Substitutions in an antibody Fv directed at a polyketide cyclase

The target was a polyketide cyclase, with this sequence: MSQFSVFESTVLIHLPVHRVWELLTDWAAAPLWIHGIGSMHSDDPQLKVGTNLVYRVAGHERVYRVHELIENRLLILHTSENPDGLSYRYDLKDDAGYTEVVLQVAIINPDLSVEQCEELAANIRESEGDKLDQLRLYAEQAP

The site combined one face of a glutamate-rich helix with neighbouring loops and strands. The starting Fv was: VH: QVQLVQSGAEVKKPGASVKVSCKAFGYIFILYDIHWVRQAPGQGLEWVGWIDPYNGKTNYAQKFQGRVTMTRDTSISTAYMELSRLRSDDTAVYYCAREFHLPPALGIWGQGTMVTVSS VL: DIQMTQSPSSVSASVGDRVTIACRASESISNNLNWYQQRPGKAPQLLIYAAKNLHSGVPSRFSGSGSGTDFTLTINSLQPEDFATYYCQQDYDLPLTFGGGTKLEIK

The predicted pose of the binder on its target:
Amino acid sequence: MSQFSVFESTVLIHLPVHRVWELLTDWAAAPLWIHGIGSMHSDDPQLKVGTNLVYRVAGHERVYRVHELIENRLLILHTSENPDGLSYRYDLKDDAGYTEVVLQVAIINPDLSVEQCEELAANIRESEGDKLDQLRLYAEQAP
Amino acid sequence: QVQLVQSGAEVKKPGASVKVSCKAFGYIFILYDIHWVRQAPGQGLEWVGWIDPYNGKTNYAQKFQGRVTMTRDTSISTAYMELSRLRSDDTAVYYCAREFHLPPALGIWGQGTMVTVSS
Amino acid sequence: DIQMTQSPSSVSASVGDRVTIACRASESISNNLNWYQQRPGKAPQLLIYAAKNLHSGVPSRFSGSGSGTDFTLTINSLQPEDFATYYCQQDYDLPLTFGGGTKLEIK
């Protein structure tokens, strides 16, 4: 499986890990910190590997599938039924009672050339490059 | 360089059809929806609809439902809009535009195709 | 359909001025509001997406604000190339709809 790294970002969130995990996985609240989506929900009340996260973008439904999950530590989402082949990897780590979150975004579609990946990656960096900082701002303003 | 290049101007009679092409360069054609937007002379912008080039799925503004057909040919990275039963108030510049990844703002526009409908 | 109302329909200003253009949605569209610039005889160009985010390559004198139903485009220190028509557009729900436009003219 070839991967093309799009971006990596890291933030420190001034909350304990279990709280950041709760916020990260509160799909109904995702529109409050993810730009440009109207709604997001899980097709399964129990979050597990294989769960589909469905969200609307300009009248489209898009699907992200949980590829890997370790509560309070790791969430990997892959785009499903979409030709872009994106992977979103969130790593959470305790840092002196706060949470360090690392987000790694990659293109995992093996059919794309390097030039095609570079163009797609540029668009993703523009639209999603601040995603983790938006999560931090949202998390630190929540009561 | 990412760009959209449209077919040339058309002059049509009422009742005819027109098919405008939009050829994509420099990006992965199937990854981004193509929208069509028109602008009557001296007027604002009006959304006509979109096509998902991956699967050919379309959505049309209600005003155009039944008269517009959007298609694509992925082998030549080209989208098409056909508008039938033309009337004089269909006279406009027709633009194709590509959304960027998220949100679906229209980041890349073709140069426009003038369609003139006159008797 | 979500109606987008722009005001003013036109404005006269001088180079160096600060200009503010308003856009109102008929119902809440969250932050799903884009701004476009159209120079005479040219296709529109994206300026701002998601209410406040500058599109790549857009000068920092452009800024957007607002959420819900009321949105503003601000141009600080107007330049000669900024004399154009400006459109807001919602991408919250289909059909996509544009404001009626604001023509910015040189005084």

All structures and binding outcomes here were computed predictions, not measurements. Numbering is sequential along each chain, not by an antibody scheme. Binder residues are marked VH or VL, and unmarked residues are the target's. Each design was built from the incumbent, the best design so far.

1. The first design took VH Lys57 to Asp, VH Leu102 to Phe, VH Pro104 to Thr and VL Asn32 to Tyr. The lysine had no steady partner, the leucine and proline lay against Val57, and the asparagine hydrogen-bonded to the Gly36 backbone. In prediction it performed like the incumbent, which stayed. VH Phe102 reached additional residues, including His35 and Ile37, while VH Thr104 lost Val57, so gains and losses may have cancelled.

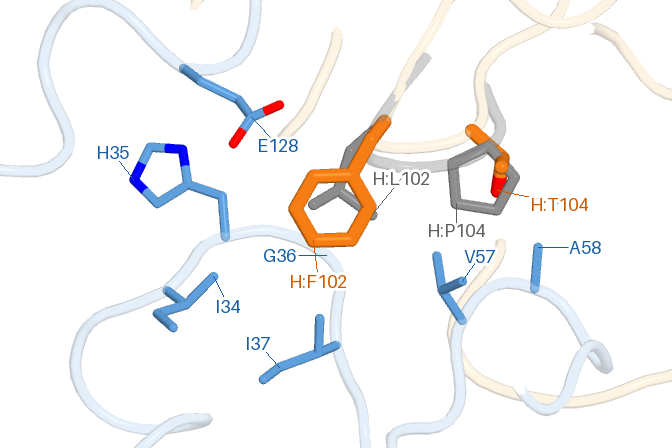
VH Leu102 to Phe and VH Pro104 to Thr, with old side chains gray, new ones orange, and target residues including His35, Ile37 and Val57 blue. These views use one predicted model apiece and draw its polar contacts as dashes; the description keeps to bonds found in a majority of the models.

2. VH Arg98 to Thr removed a salt bridge with Glu119, and VH Leu102 to Asn replaced the side chain on Val57. Computationally, this design bound far less favorably than the incumbent. No reliable pose emerged, but losing both a charge pair and a hydrophobic contact was a plausible cause.

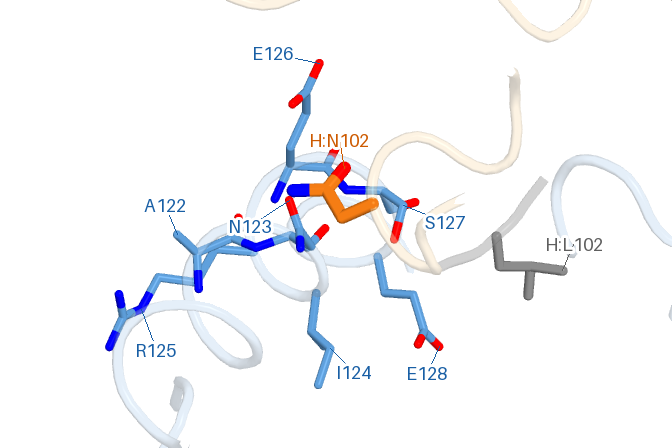
VH Leu102 to Asn, overlaid on the incumbent's pose near Ser127 and Glu128.

3. VH Leu31 to Met, VH Tyr32 to Leu, VH Asp33 to Thr and VH Leu102 to Glu altered contacts with Pro83, the Glu119/Asn123 pair, His60 and Val57, respectively. The predicted effect was weaker binding. VH Leu32 lost the tyrosine's hydrogen bonds, and VH Glu102 paired with Arg62 but sat near Glu128, where repulsion may have offset the gain.

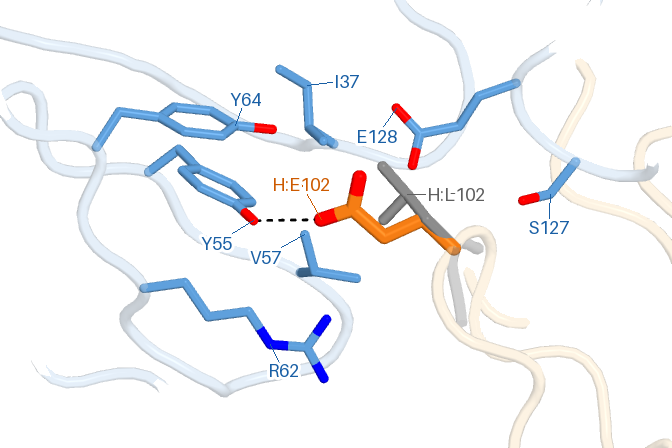
VH Leu102 to Glu among Tyr55, Arg62 and Glu128.

4. VH His101 to Ala came with VH Pro104 to Thr, VL Asn31 to Arg and VL Asn32 to Tyr. The histidine had touched Ile124 and hydrogen-bonded to Glu128, the proline met Val57 and Ala58, and both asparagines lay by Gly36. Modelled binding fell sharply. There was no trustworthy pose, though removing the histidine ring was one suspect.

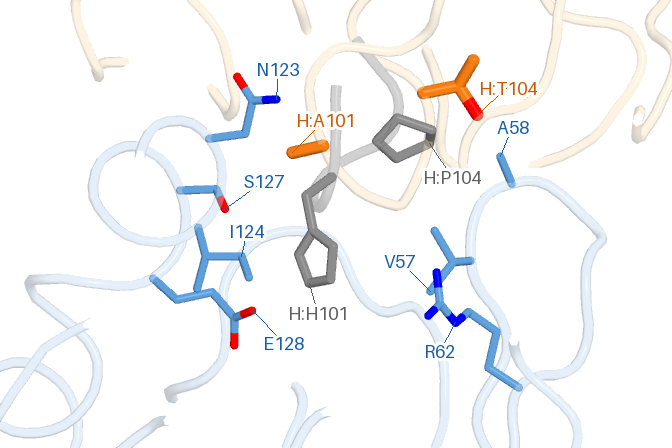
VH His101 to Ala and VH Pro104 to Thr, overlaid on the incumbent's pose near Val57, Ile124 and Glu128.

5. VH Ile30 to Leu and VH Tyr54 to Phe changed two neighbours of Pro83, while VH Tyr32 to Lys and VH Leu102 to Ile changed partners of Glu119 and Val57. This was predicted to be much the weaker binder. Its placement was uncertain, but the lysine, the least conservative change, seemed the likeliest cause.

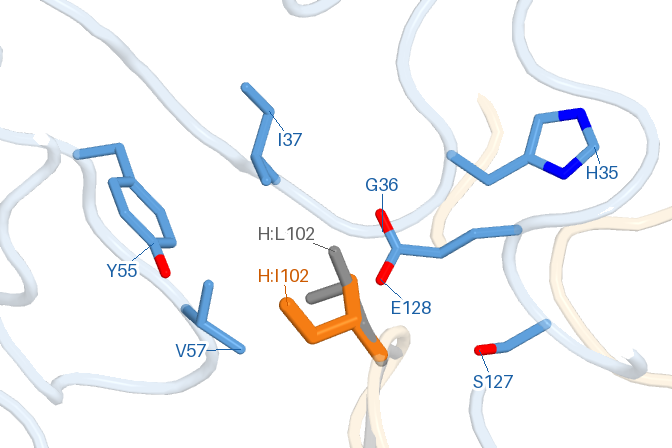
VH Leu102 to Ile near Tyr55, Val57 and Ser127.

6. VH Tyr27 to Phe and VH Tyr32 to Leu replaced one ring resting on Glu119 and another hydrogen-bonding to Glu119 and Asn123. The design underperformed the incumbent in prediction. VH Phe27 kept its contact, whereas VH Leu32 only grazed Asn123, suggesting that the lost hydrogen bonds mattered.

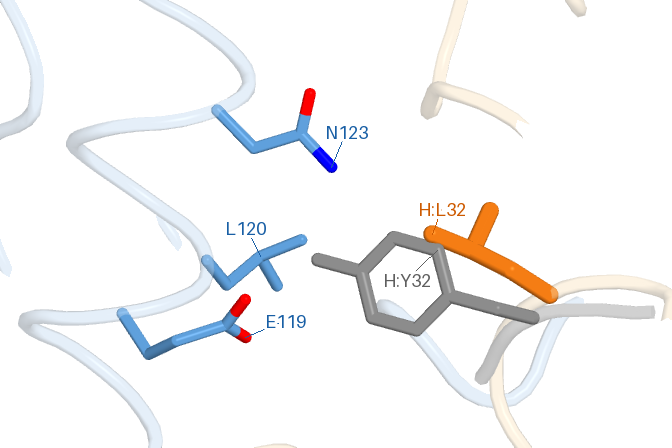
VH Tyr32 to Leu beside Glu119, Leu120 and Asn123.

7. VH Trp50 to Met and VH Phe100 to Ile removed rings lying on His60 and Ser127, while VL Ala50 to Glu and VL Asp91 to Asn changed residues with little or no contact. Computed binding compared very unfavorably with the incumbent's. Without a dependable pose, the cause remained unresolved.

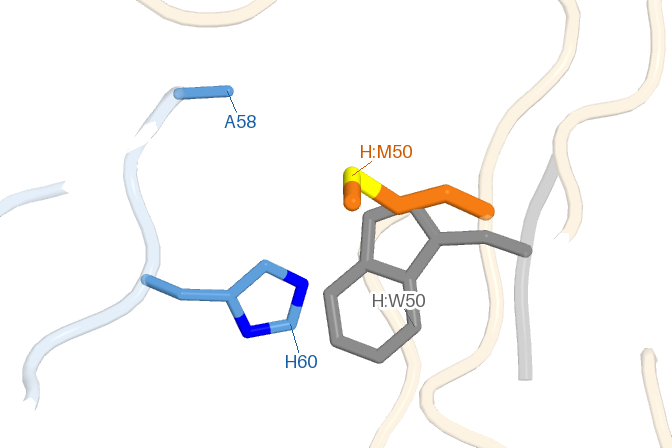
VH Trp50 to Met beside Ala58 and His60.

8. VH Tyr32 to Phe, VH His101 to Asn, VH Leu102 to Phe and VL Asn53 to Leu changed the partners of Glu119, Glu128, Val57 and, marginally, His35. Binding was expected to be much weaker. The complex could not be placed with confidence, but disturbing two hydrogen-bonding side chains on the target helix may have been costly.

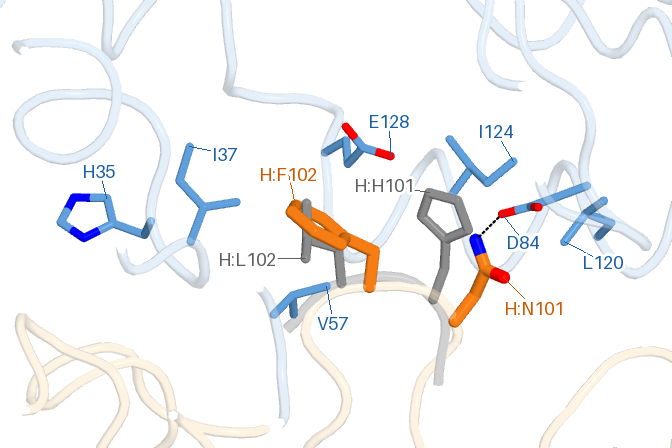
VH His101 to Asn and VH Leu102 to Phe near Val57, Ile124 and Glu128.

9. Next came VH Tyr54 to Leu, VL Asn32 to Ser, VL Tyr49 to Trp and VL Asp91 to Tyr. The old residues had touched Pro83, Gly36, Glu126 and, faintly, Ala58. The design improved predicted binding and became the incumbent. VL Trp49, a framework residue, spread across His35, Glu126 and Ser127 and hydrogen-bonded to Glu126. Its larger ring probably contributed, since the other new residues made little or no contact.

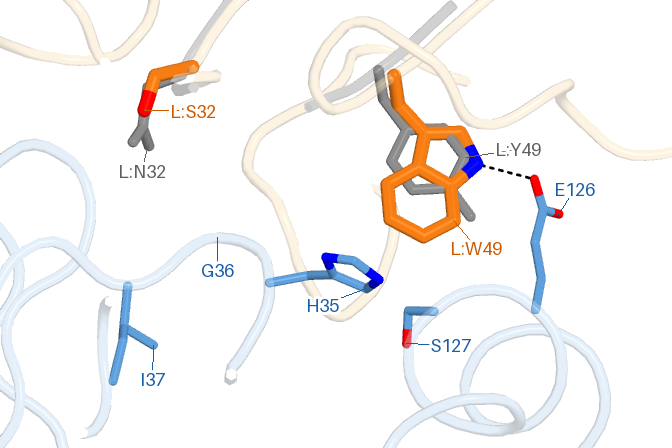
VL Tyr49 to Trp and VL Asn32 to Ser near His35, Gly36 and Glu126.

10. VH Tyr27 to Arg and VL Tyr91 to Leu replaced a ring on Glu119 and one brushing Gly36 and Ala58. The design was modelled as the weaker binder. Both new residues formed backbone hydrogen bonds, but the pose shifted and VH contacts with Glu119, Pro83 and His60 were lost, apparently a poor trade.

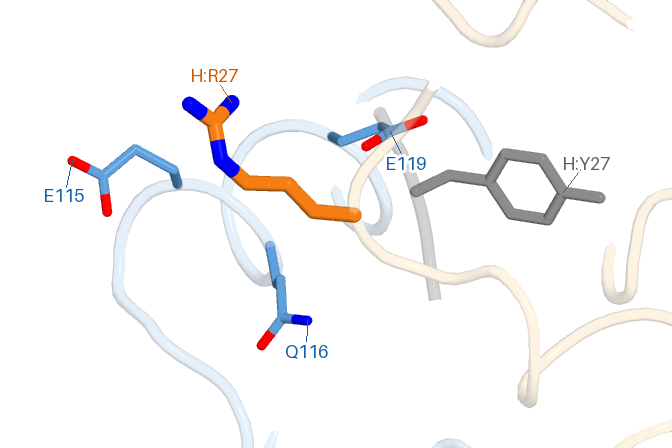
VH Tyr27 to Arg beside Glu115, Gln116 and Glu119.

11. VH Asp33 to Tyr replaced a hydrogen-bond partner of His60, and VL Asn53 to Leu a residue skimming His35 and Asp130. In prediction, this design outperformed the incumbent and succeeded it. VH Tyr33 lay against His60, VH Glu99 took over the hydrogen bond, and VL Leu53 settled on His35. Better packing around both target histidines was a reasonable explanation.

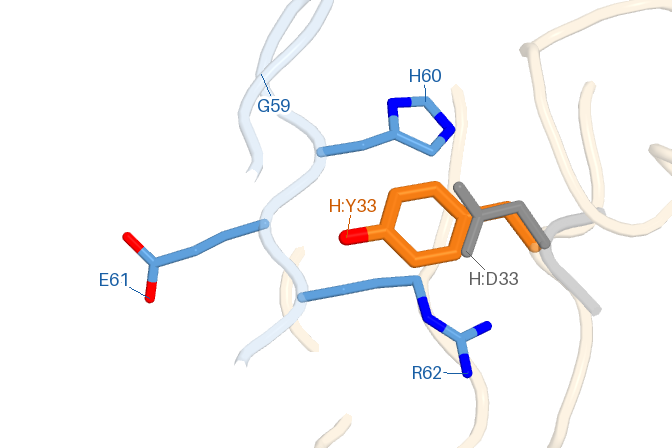
VH Asp33 to Tyr beside Gly59, His60 and Arg62.

12. VH Ile28 to Leu and VH Phe100 to Leu accompanied two reversions, VH Leu54 to Tyr and VL Ser32 to Asn. The isoleucine had touched Leu112 and Gln116, the phenylalanine Glu126 and Ser127, and the other two very little. Computationally, this design bound more favorably and became the incumbent. VH Leu28 kept the same partners, VH Tyr54 regained Pro83, and VH Leu100 only brushed Glu126. VH His101 now reached Asp84 and Leu120, perhaps given room by its smaller neighbour, although no substitution was tested alone.

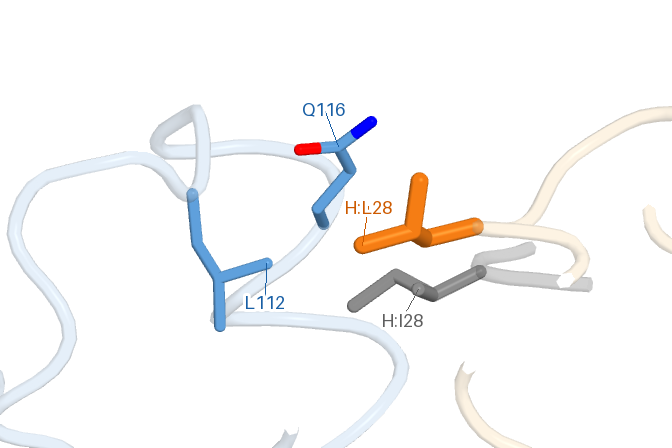
VH Ile28 to Leu beside Leu112 and Gln116.

13. VH Leu28 to Pro, VH Tyr32 to Lys, VH Leu102 to Arg and VL Leu94 to Val altered residues then touching Leu112, Glu119, Tyr55 and Ala58, respectively. The predicted effect was much weaker binding. The proline and valine preserved their contacts and VH Arg102 hydrogen-bonded to Tyr64, but VH Lys32 failed to pair with Glu119 despite its charge. Losing the tyrosine probably hurt again.

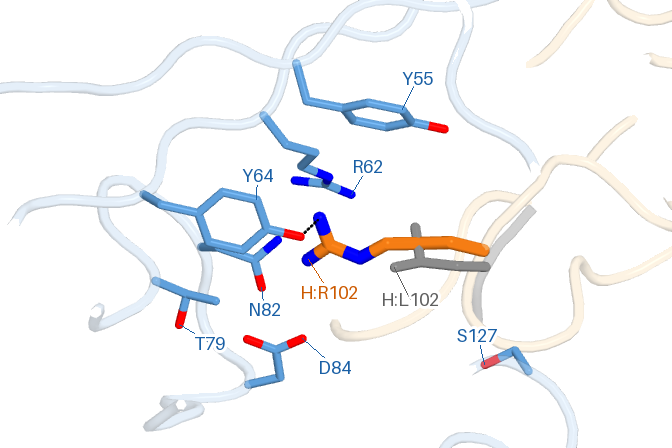
VH Leu102 to Arg among Tyr55, Arg62 and Tyr64.

14. VH Leu102 to Ser and VL Trp49 to Tyr shrank one side chain on Tyr55 and another spanning His35, Glu126 and Ser127. Together they reduced modelled binding. VH Ser102 hydrogen-bonded to Tyr55, while VL Tyr49 no longer reached His35. The new polar contact seemingly did not repay the lost packing.

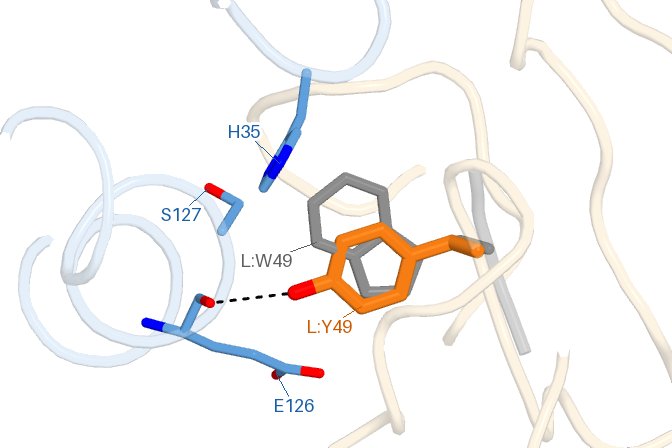
VL Trp49 to Tyr beside His35, Glu126 and Ser127.

Design 12 was the best overall, with a confidently modelled interface and far better predicted binding than the start. It carried VH Ile28 to Leu, VH Asp33 to Tyr, VH Phe100 to Leu, VL Tyr49 to Trp, VL Asn53 to Leu and VL Asp91 to Tyr.

Its sequence was: VH: QVQLVQSGAEVKKPGASVKVSCKAFGYLFILYYIHWVRQAPGQGLEWVGWIDPYNGKTNYAQKFQGRVTMTRDTSISTAYMELSRLRSDDTAVYYCARELHLPPALGIWGQGTMVTVSS VL: DIQMTQSPSSVSASVGDRVTIACRASESISNNLNWYQQRPGKAPQLLIWAAKLLHSGVPSRFSGSGSGTDFTLTINSLQPEDFATYYCQQYYDLPLTFGGGTKLEIK

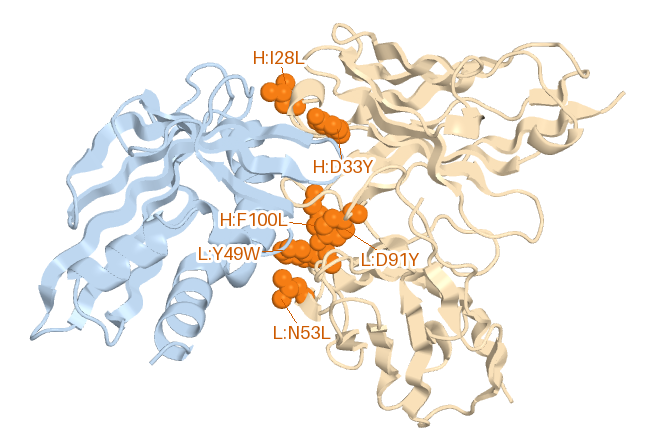
The final complex, with the target pale blue, the binder pale orange and side chains differing from the start as orange spheres.

The predictions favored specific polar partners along the target helix: VH Tyr32 for Glu119 and Asn123, VH Arg98 for Glu119, and VL His55 and the VL Ser56 backbone for Glu126. Around these they favored aromatic or hydrophobic packing, with VL Trp49 and VL Leu53 on His35, VH Tyr33 and VH Trp50 on His60, and VH Tyr54 on Pro83. In the third VH loop, they favored keeping His101 and a hydrophobic residue at position 102. Every design that replaced VH Tyr32, VH Arg98 or VH His101, or made VH position 102 polar or charged, was predicted to bind worse. Those looked like the changes to avoid, although each was only ever tried alongside other substitutions.